Interviewer: The target is an MmcQ/YjbR family DNA-binding protein from Caulobacter.

Target sequence: MTPEAFRKLVLSFPRAREREVLGTREYRVRDRAFATWGWPQDGWITVKVPASEQEAFIRRYAACQSIPGRPGVMRLYLADVEENDIRPVVDAAWKLAVALD

Starting nanobody: QVQLQESGGGSVQPGGSLTLSCAASGYTDNIAAMGWFRQAPGKENEGVAAIVFEFNRRTYADSVKGRFTISRDNAKDTVYLRMNSLKPEDTAIYYCASAKGYFPAVADFDYWGQGTQVTVSS

Co-folded model of the target and the binder:
């Protein structure tokens, strides 16, 4: 999916806000970032889900990659994912940010 | 544990240049990124520049693009911030930070230096 479609998807969640951080776009609820675009480089996204849910996402979606030392954080190359595949992941990330806010 | 030591701060006139350095020591094998943050009096901490060791990617705040350059000495665990065309708005305490994660937010940087003052005034 495109960066613009991803931005629209993430900002469709209640209280989700975008800010630029070091040349990337960070998506957050108050002080809790739950997704990014452009990290570690352009075309990549990261999402932060409950660590207990991460394995199920990795099993279901081949595009999800874990990051060593960061439980619950996954990275994906955005061009390799479709909206219907990423929406549940973003929803889980947003729910975590709202619950911990 | 990682220790970060900044150096190179000081006072300069507008249009001047400074180079900051940050030496990392201790248990450095897990560092994924190093960066510079700054805090001016009465303002929040803001990201200035970072280098992500994977892909050797350098990123900058829009306010410093074209004026500041971050670099890394691969033979040492040291990063540099070369600051050119300095403005009074660049006056702040500059902090080096290191991160294991891929979120560039302040909360994801695990270790911080004590800071070095940069003052730009006539």
């Amino acid at each position: 999916m495109t960066p613009e479609a991803f931005r629209k998807l993430v900002l469709s969640f209640p209280r989700a806000r975008e800010r630029e951080v070091l040349g990337t776009r960070e998506y957050r609820v108050r002080d809790r970032a739950f997704a990014t675009w452009g990290w570690p480089q352009d075309g990549w996204i990261t999402v932060k889900v409950p660590a207990s849910e991460q394995e199920a996402f990795i099993r279901r979606y081949a595009a999800c990659q874990s990051i060593p030392g960061r439980p619950g954080v996954m990275r994906l190359y955005l061009a390799d994912v479709e909206e219907n595949d990423i929406r549940p992941v973003v929803d889980a990330a947003w729910k975590l940010a709202v619950a911990l806010d | 544990q990682v220790q970060l030591q900044e150096s190179g701060g000081g006072s300069v006139q507008p249009g001047g240049s400074l180079t900051l350095s940050c030496a990392a020591s201790g248990y450095t094998d897990n560092i994924a990124a190093m960066g510079w943050f700054r805090q001016a009096p009465g303002k929040e901490n803001e990201g200035v520049a970072a280098i992500v060791f994977e892909f050797n990617r350098r990123t900058y705040a829009d306010s410093v693009k074209g004026r500041f350059t971050i670099s890394r000495d691969n033979a040492k665990d040291t990063v540099y911030l070369r600051m050119n065309s300095l403005k009074p708005e660049d006056t702040a305490i500059y902090y080096c930070a290191s991160a294991k994660g891929y979120f560039p937010a302040v909360a994801d940087f695990d270790y911080w230096g004590q800071g070095t003052q940069v003052t730009v005034s006539s």

Designer: Everything said here about structures and binding comes from computed predictions, not measurements.

Interviewer: Numbering sequentially along each chain, what do Ala105Ser and Ala107Glu do in the nanobody's CDR3?

Designer: They are expected to help, and become the baseline. The starting design has no reliable pose, whereas now Ser105 grazes the target's Arg19, Val21 and Glu26, and Glu107 its Arg28, Asp31 and Ala33. Polar side chains may suit this charged surface, though such light contacts explain little.

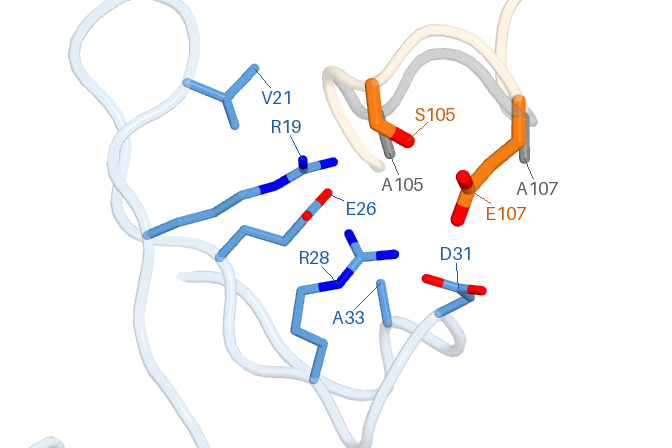
Ala105Ser and Ala107Glu near the target's Arg19, Glu26 and Arg28, with old side chains gray, new ones orange and target residues blue. Here and below, any dashes link polar atoms that lie close in one sampled model; the text follows the consensus of the predictions, so the two can differ.

Interviewer: What about Phe55Met and Thr59Ser in CDR2, with Phe103Arg and Pro104Ile in CDR3?

Designer: That variant is expected to hurt, and it has no dependable pose. In the baseline, Phe55 rests on the target's Pro40 and Gln41, Thr59 on Leu22, and Pro104 on Thr24 and Trp39. Phe103 covers a patch including the target's Phe34, Ala35 and Thr36. Arginine there could be repelled by the target's Lys48, but no replacement is isolated.

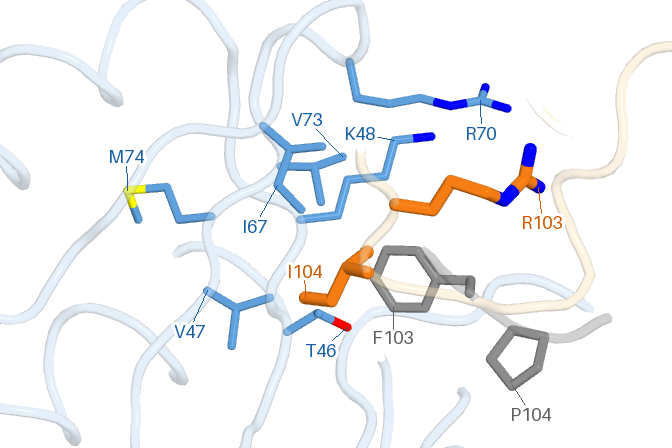
Phe103Arg and Pro104Ile laid onto the baseline pose, near the target's Thr46, Lys48 and Val73.

Interviewer: And Val52Asn and Arg57Ser in CDR2, plus Tyr102Asp in CDR3?

Designer: These are expected to help and are carried forward. Asp102 keeps tyrosine's backbone hydrogen bond to the target's Trp39, adds further hydrogen bonding there, and forms a salt bridge with Arg75. Asn52 extends valine's packing from Trp39 to Pro40. Ser57 gives up arginine's salt bridge to the target's Asp42 but still bonds to the Pro40 backbone. Pairing an acid with Arg75 plausibly offsets that loss.

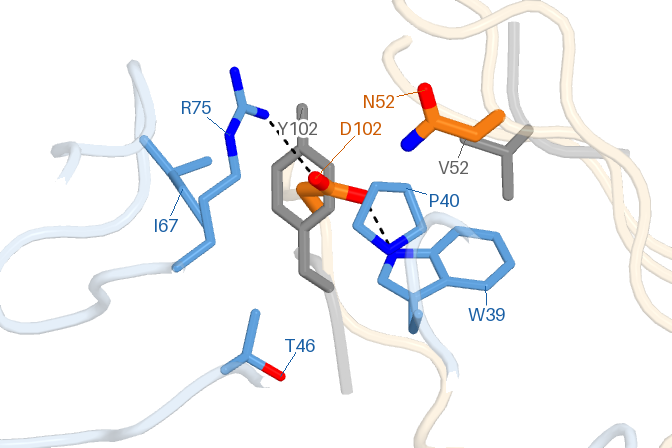
Tyr102Asp and Val52Asn beside the target's Trp39, Pro40 and Arg75.

Interviewer: How does Ala33Pro in CDR1 fare with Phe55Glu and Phe103Tyr?

Designer: It is expected to hurt badly. No convincing pose remains. The binder's Ala33 normally lies against the target's Trp39, Phe55 against Pro40, Gln41, Trp44 and Arg75, and Phe103 against a patch including Thr36 and Lys48. Proline could distort CDR1, while the other replacements put polar groups into packed sites.

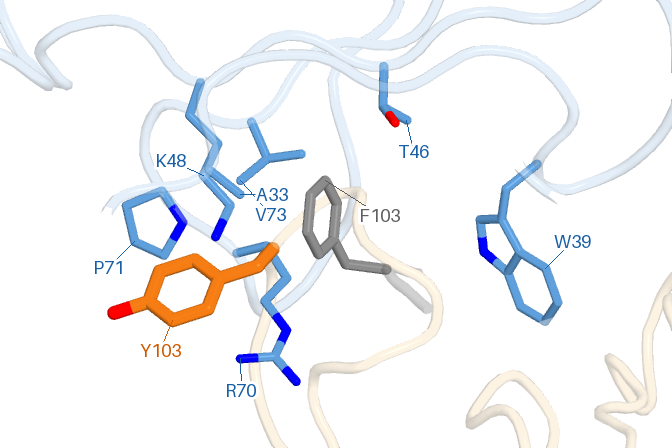
Phe103Tyr laid onto the baseline pose, near the target's Ala33, Thr46 and Lys48.

Interviewer: Take Lys100Asp, Gly101Asn and Asp102Phe, all in CDR3.

Designer: Expect these to hurt a great deal. Asp100 gains a backbone hydrogen bond to the target's Arg70, which lysine only brushed, and Asn101, like glycine, hardly meets it. Phe102 packs on the target's Trp39, Pro40 and Ile67 but cannot keep the Arg75 salt bridge. I infer that charge matters more than ring packing at 102.

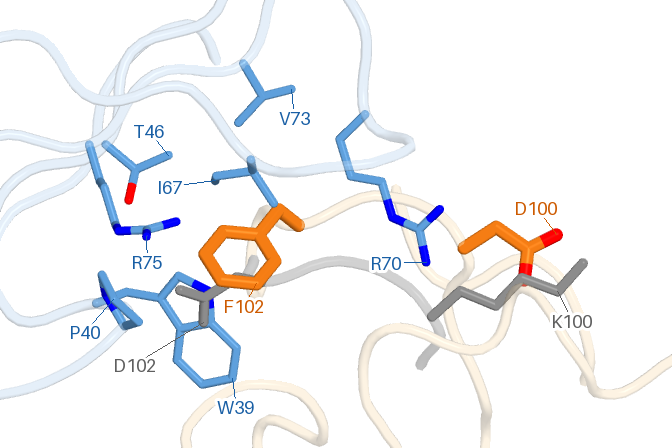
Asp102Phe and Lys100Asp with the target's Trp39, Arg70 and Arg75.

Interviewer: What comes of Phe55Trp with Asp108Trp in CDR3?

Designer: The pair is expected to hurt. Trp55 reaches the same target residues as phenylalanine, so its larger ring finds nothing new. Trp108 merely skims the target's Trp39, giving up a salt bridge to Lys48 and a backbone hydrogen bond to Arg70. Those losses are the likelier cause.

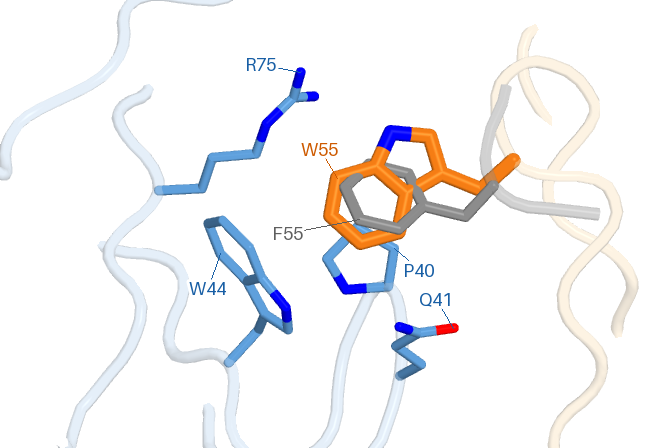
Phe55Trp beside the target's Pro40, Gln41, Trp44 and Arg75.

Interviewer: And Asn30Ser in CDR1 with Phe109Ile in CDR3?

Designer: They are expected to help, so the baseline takes both. Neither position touches the target consistently, before or after. The binder's Phe103 moves onto the target's Trp39 and away from its Ala33, Thr36 and Thr46. The loop may settle differently, but the contacts don't explain the gain.

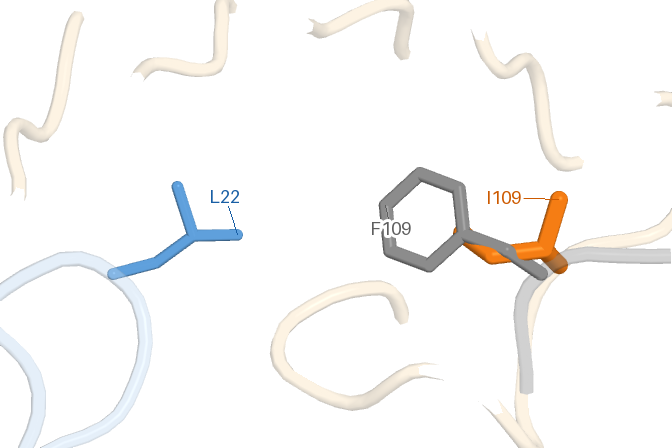
Phe109Ile, shown with the target's Leu22.

Interviewer: What happens with Phe55Leu and, in CDR3, Asp110Lys?

Designer: This combination is expected to hurt. Leu55 retains the target's Pro40 but lets go of Gln41, Trp44 and Arg75. Lys110 loses aspartate's salt bridge to the target's Arg70, although the binder's Asp108 picks one up. Reduced packing or the charge reversal could be responsible.

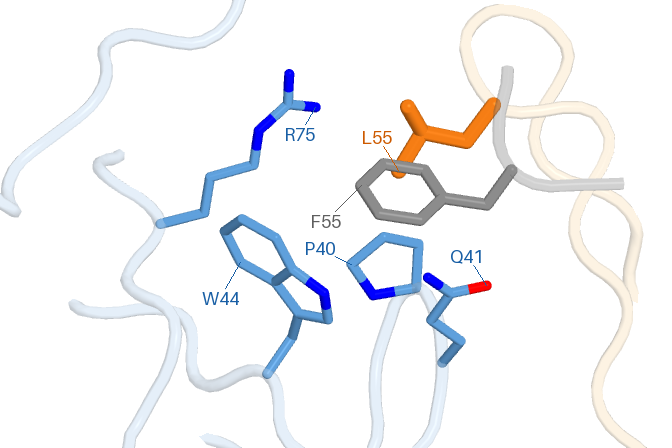
Phe55Leu near the target's Pro40, Gln41, Trp44 and Arg75.

Interviewer: How about Glu54Asp in CDR2 with Pro104Ile?

Designer: Together they are expected to hurt. The shorter acid keeps the salt bridge to the target's Arg75, and Ile104 adds Thr36 to proline's contact with Trp39. Nothing obvious is lost, so the contacts leave this unexplained.

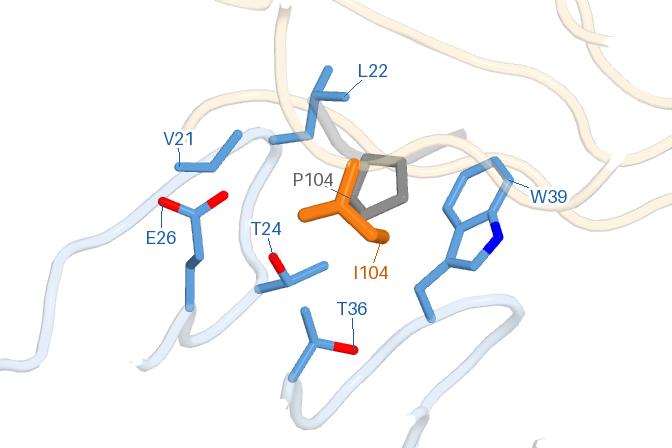
Pro104Ile beside the target's Thr36 and Trp39.

Interviewer: Consider Ile51Phe and Ser57Phe in CDR2, with Pro104Leu.

Designer: Those are expected to hurt. Phe51, like isoleucine, only grazes the target's Trp39. Phe57 spreads over Trp39 through Asp42 but sacrifices serine's hydrogen bond to the Pro40 backbone, and Leu104 leaves Trp39 for Thr36. The added bulk apparently fails to make up for these losses.

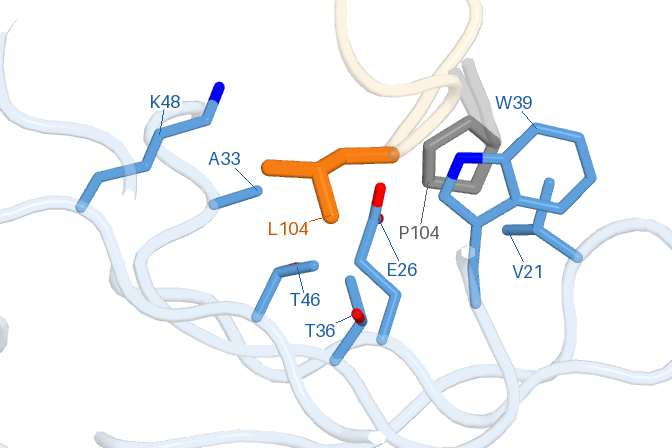
Pro104Leu with the target's Thr36 and Trp39.

Interviewer: What does Gly101Asp do alongside Pro104Ile?

Designer: The prediction is that it will hurt. Where glycine made only glancing contact, Asp101 forms a salt bridge with the target's Arg70. The binder's Asp108 also pairs with that arginine while Asp110 loses it, so the acids may mostly be trading places. Ile104 moves off the target's Trp39 onto Thr36.

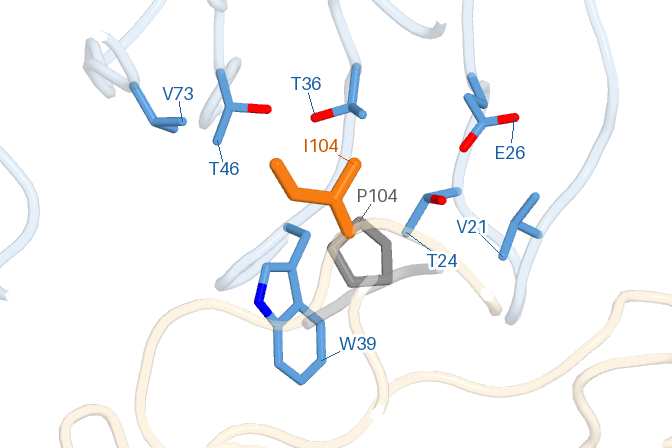
Pro104Ile near the target's Val21, Thr36 and Trp39.

Interviewer: And Glu54Asp, Gly101Asp and Pro104Ile together?

Designer: All three together are expected to help, and form the new baseline. The pose shifts. Asp54 now pairs with the target's Arg70 as well as Arg75, Asp101 pairs with Lys48, and Ile104 packs on Val21 and Trp39. The binder's Ile31 and Ala32 also engage Arg70, though its Tyr60 loses a backbone bond to the target's Gly23. Each aspartate fared worse with Ile104 alone, which suggests that they support this arrangement jointly.

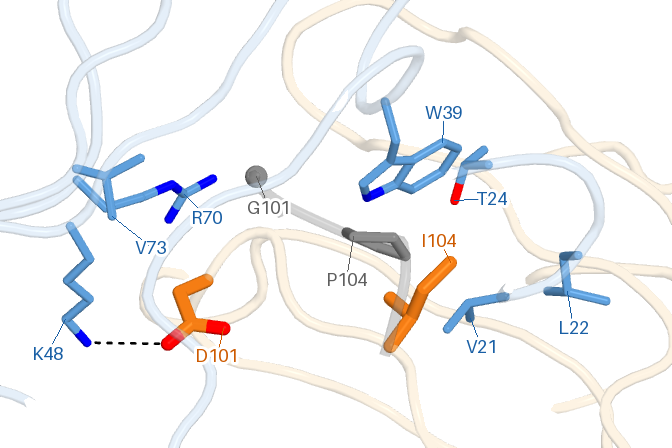
Pro104Ile and Gly101Asp with the target's Val21, Trp39, Lys48 and Arg70.

Interviewer: What if Asp54Glu, Ser57Arg and Ile104Pro restore those original residues?

Designer: That is expected to hurt severely. Arg57 regains the target's Asp42, and Pro104 packs on Leu22, Thr24 and Trp39, but the pose moves. Glu54 holds only Arg75, the binder's Ile31 and Ala32 release Arg70, and Asp101 loses Lys48. The restored salt bridge seems poor compensation for that network.

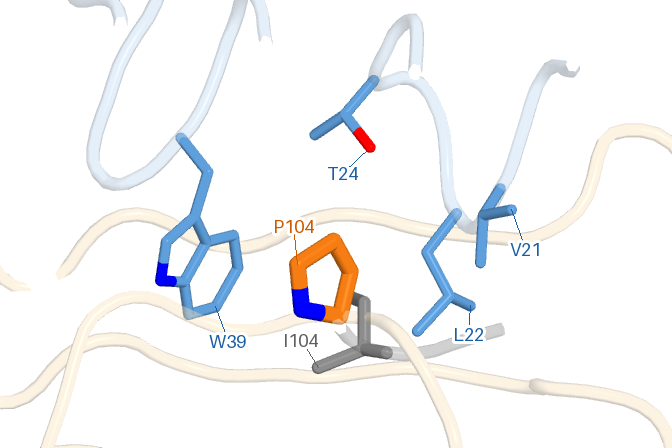
Ile104Pro near the target's Val21, Leu22, Thr24 and Trp39.

Interviewer: And Asp29Phe in CDR1 with Ile104Pro?

Designer: These are expected to hurt greatly, leaving no trustworthy pose. In the baseline, Asp29 hydrogen-bonds through its backbone to the target's Arg70, and Ile104 lies against Val21 and Trp39. Phenylalanine might disturb CDR1, and proline might constrain CDR3 in a way this pose cannot accommodate.

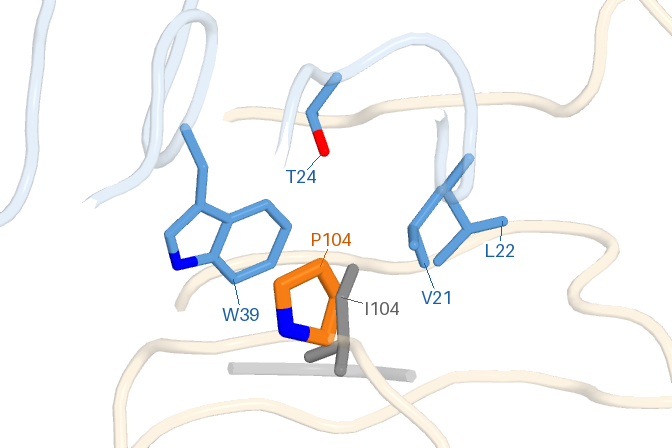
Ile104Pro with the target's Val21 and Trp39.

Interviewer: How do Asp101Asn and Ile104Val compare?

Designer: They are expected to hurt heavily. Neutral Asn101 gives up the target's Lys48 and instead meets Ile67, Arg70 and the Gly69 backbone. The smaller Val104 leaves Val21 and Trp39 for Thr36. As the pose shifts, the binder's Ile31, Ala32 and Asp54 lose Arg70. The charge at 101, the reach at 104, or both appear to hold the arrangement.

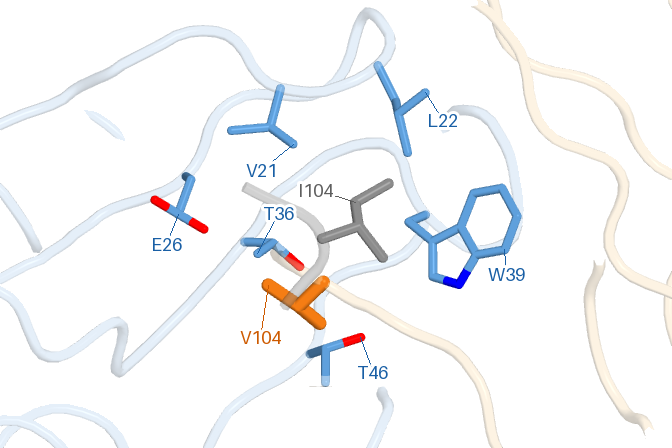
Ile104Val beside the target's Val21, Thr36 and Trp39.

Interviewer: What about Asp54Asn and Asp102Lys?

Designer: Here the replacements are expected to hurt sharply. The pose becomes uncertain. Asp54 normally pairs with the target's Arg70 and Arg75, while Asp102 pairs with Arg75 and hydrogen-bonds to Thr46. Neutralizing one acid and reversing the other probably turns attraction into repulsion.

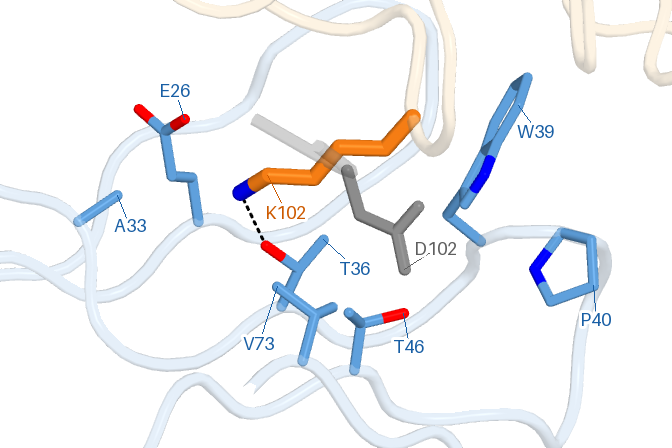
Asp102Lys near the target's Trp39, Pro40 and Thr46.

Interviewer: And Asn52Arg, Phe55Ile and Phe103Asn?

Designer: That set is expected to hurt a lot, with no credible pose resulting. Arginine may crowd Asn52's place against the target's Trp39 and Pro40. Isoleucine changes the shape presented to Pro40, Gln41, Ile67 and Arg75, and asparagine removes the ring covering the target's Ala33 through Thr36. Their separate effects are unknown.

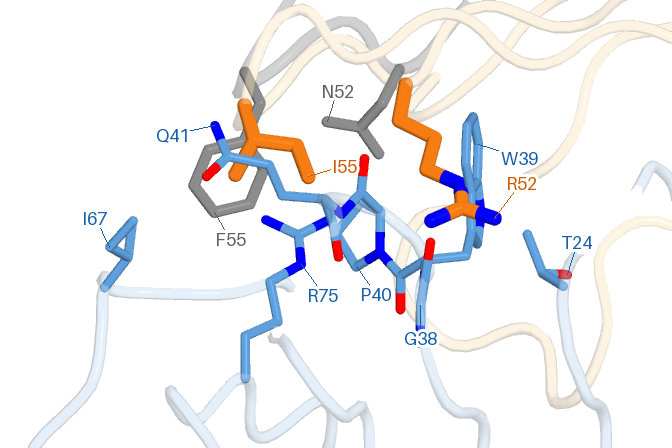
Asn52Arg and Phe55Ile laid onto the baseline pose, near the target's Trp39, Pro40 and Arg75.

Interviewer: What of Ala33Val, Phe55Leu, Asp108Ser and Ile109Met?

Designer: This variant is expected to help and is kept. Val33 touches the target's Trp39 as lightly as alanine did, Met109 stays without a steady contact, and Leu55 keeps Pro40 and Gln41 while releasing Ile67 and Arg75. Ser108 removes a negative charge close to the target's Glu26. It also surrenders a salt bridge to Arg28, but the binder's Glu107 takes that over, albeit near the target's Asp31. Relieved repulsion is a plausible explanation, and Leu55 cannot be credited, having also appeared in a losing variant.

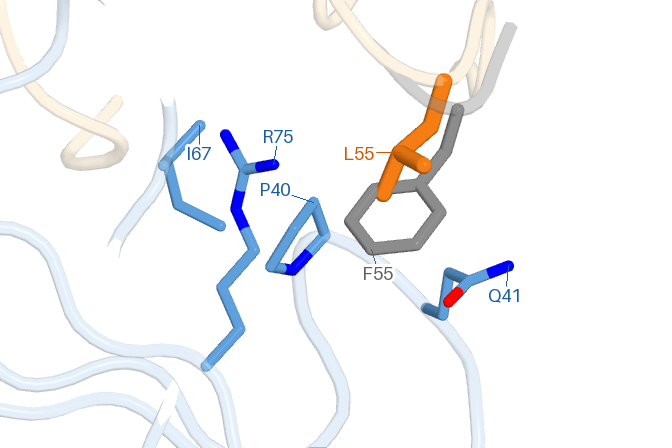
Phe55Leu beside the target's Pro40, Gln41, Ile67 and Arg75.

Interviewer: Which design is best overall?

Designer: That last variant, which is predicted to do far better than the start and has a confidently modelled interface.

Final sequence: QVQLQESGGGSVQPGGSLTLSCAASGYTDSIAVMGWFRQAPGKENEGVAAINFDLNSRTYADSVKGRFTISRDNAKDTVYLRMNSLKPEDTAIYYCASAKDDFISVESMDYWGQGTQVTVSS

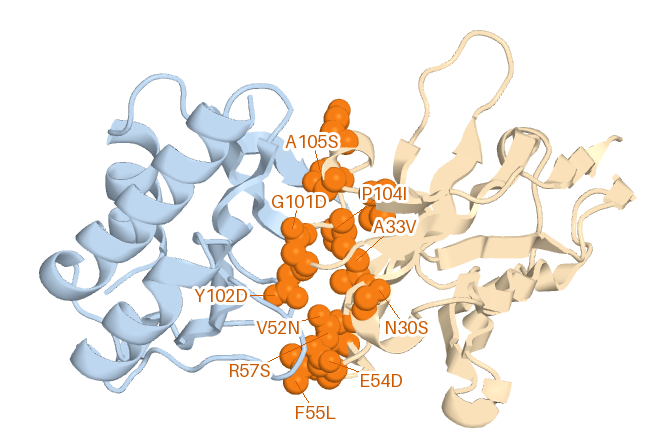
The final complex, with the target pale blue, the binder pale orange and side chains that differ from the start as orange spheres.

Interviewer: What does this target want from a binder?

Designer: The predictions favor acids placed against its basic residues: Asp54 against Arg70 and Arg75, Asp102 against Arg75, Asp101 against Lys48, and Glu107 against Arg19 and Arg28. The binder's CDR1 backbone also holds Arg70.

Alongside those charges, they favor hydrophobic packing, with Phe103 across the target's Ala33 through Thr36, Ile104 on Val21, Leu22 and Trp39, and leucine or phenylalanine at 55 on Pro40 and Gln41. Small polar residues suit the remaining contacts: Asn52 against the target's Trp39 and Pro40, Ser57 and Thr59 bonding to its backbone, and Ser105 bonding to Glu26.

They disfavor removing the acids at binder positions 54, 101 and 102, replacing Phe103 with polar residues, putting proline or valine at 104 in the final pose, and adding bulky rings at 57 or 108. An acid at 108, near the target's Glu26, may also be best avoided. Every variant combines replacements, so these preferences are inferences that depend on the surrounding residues.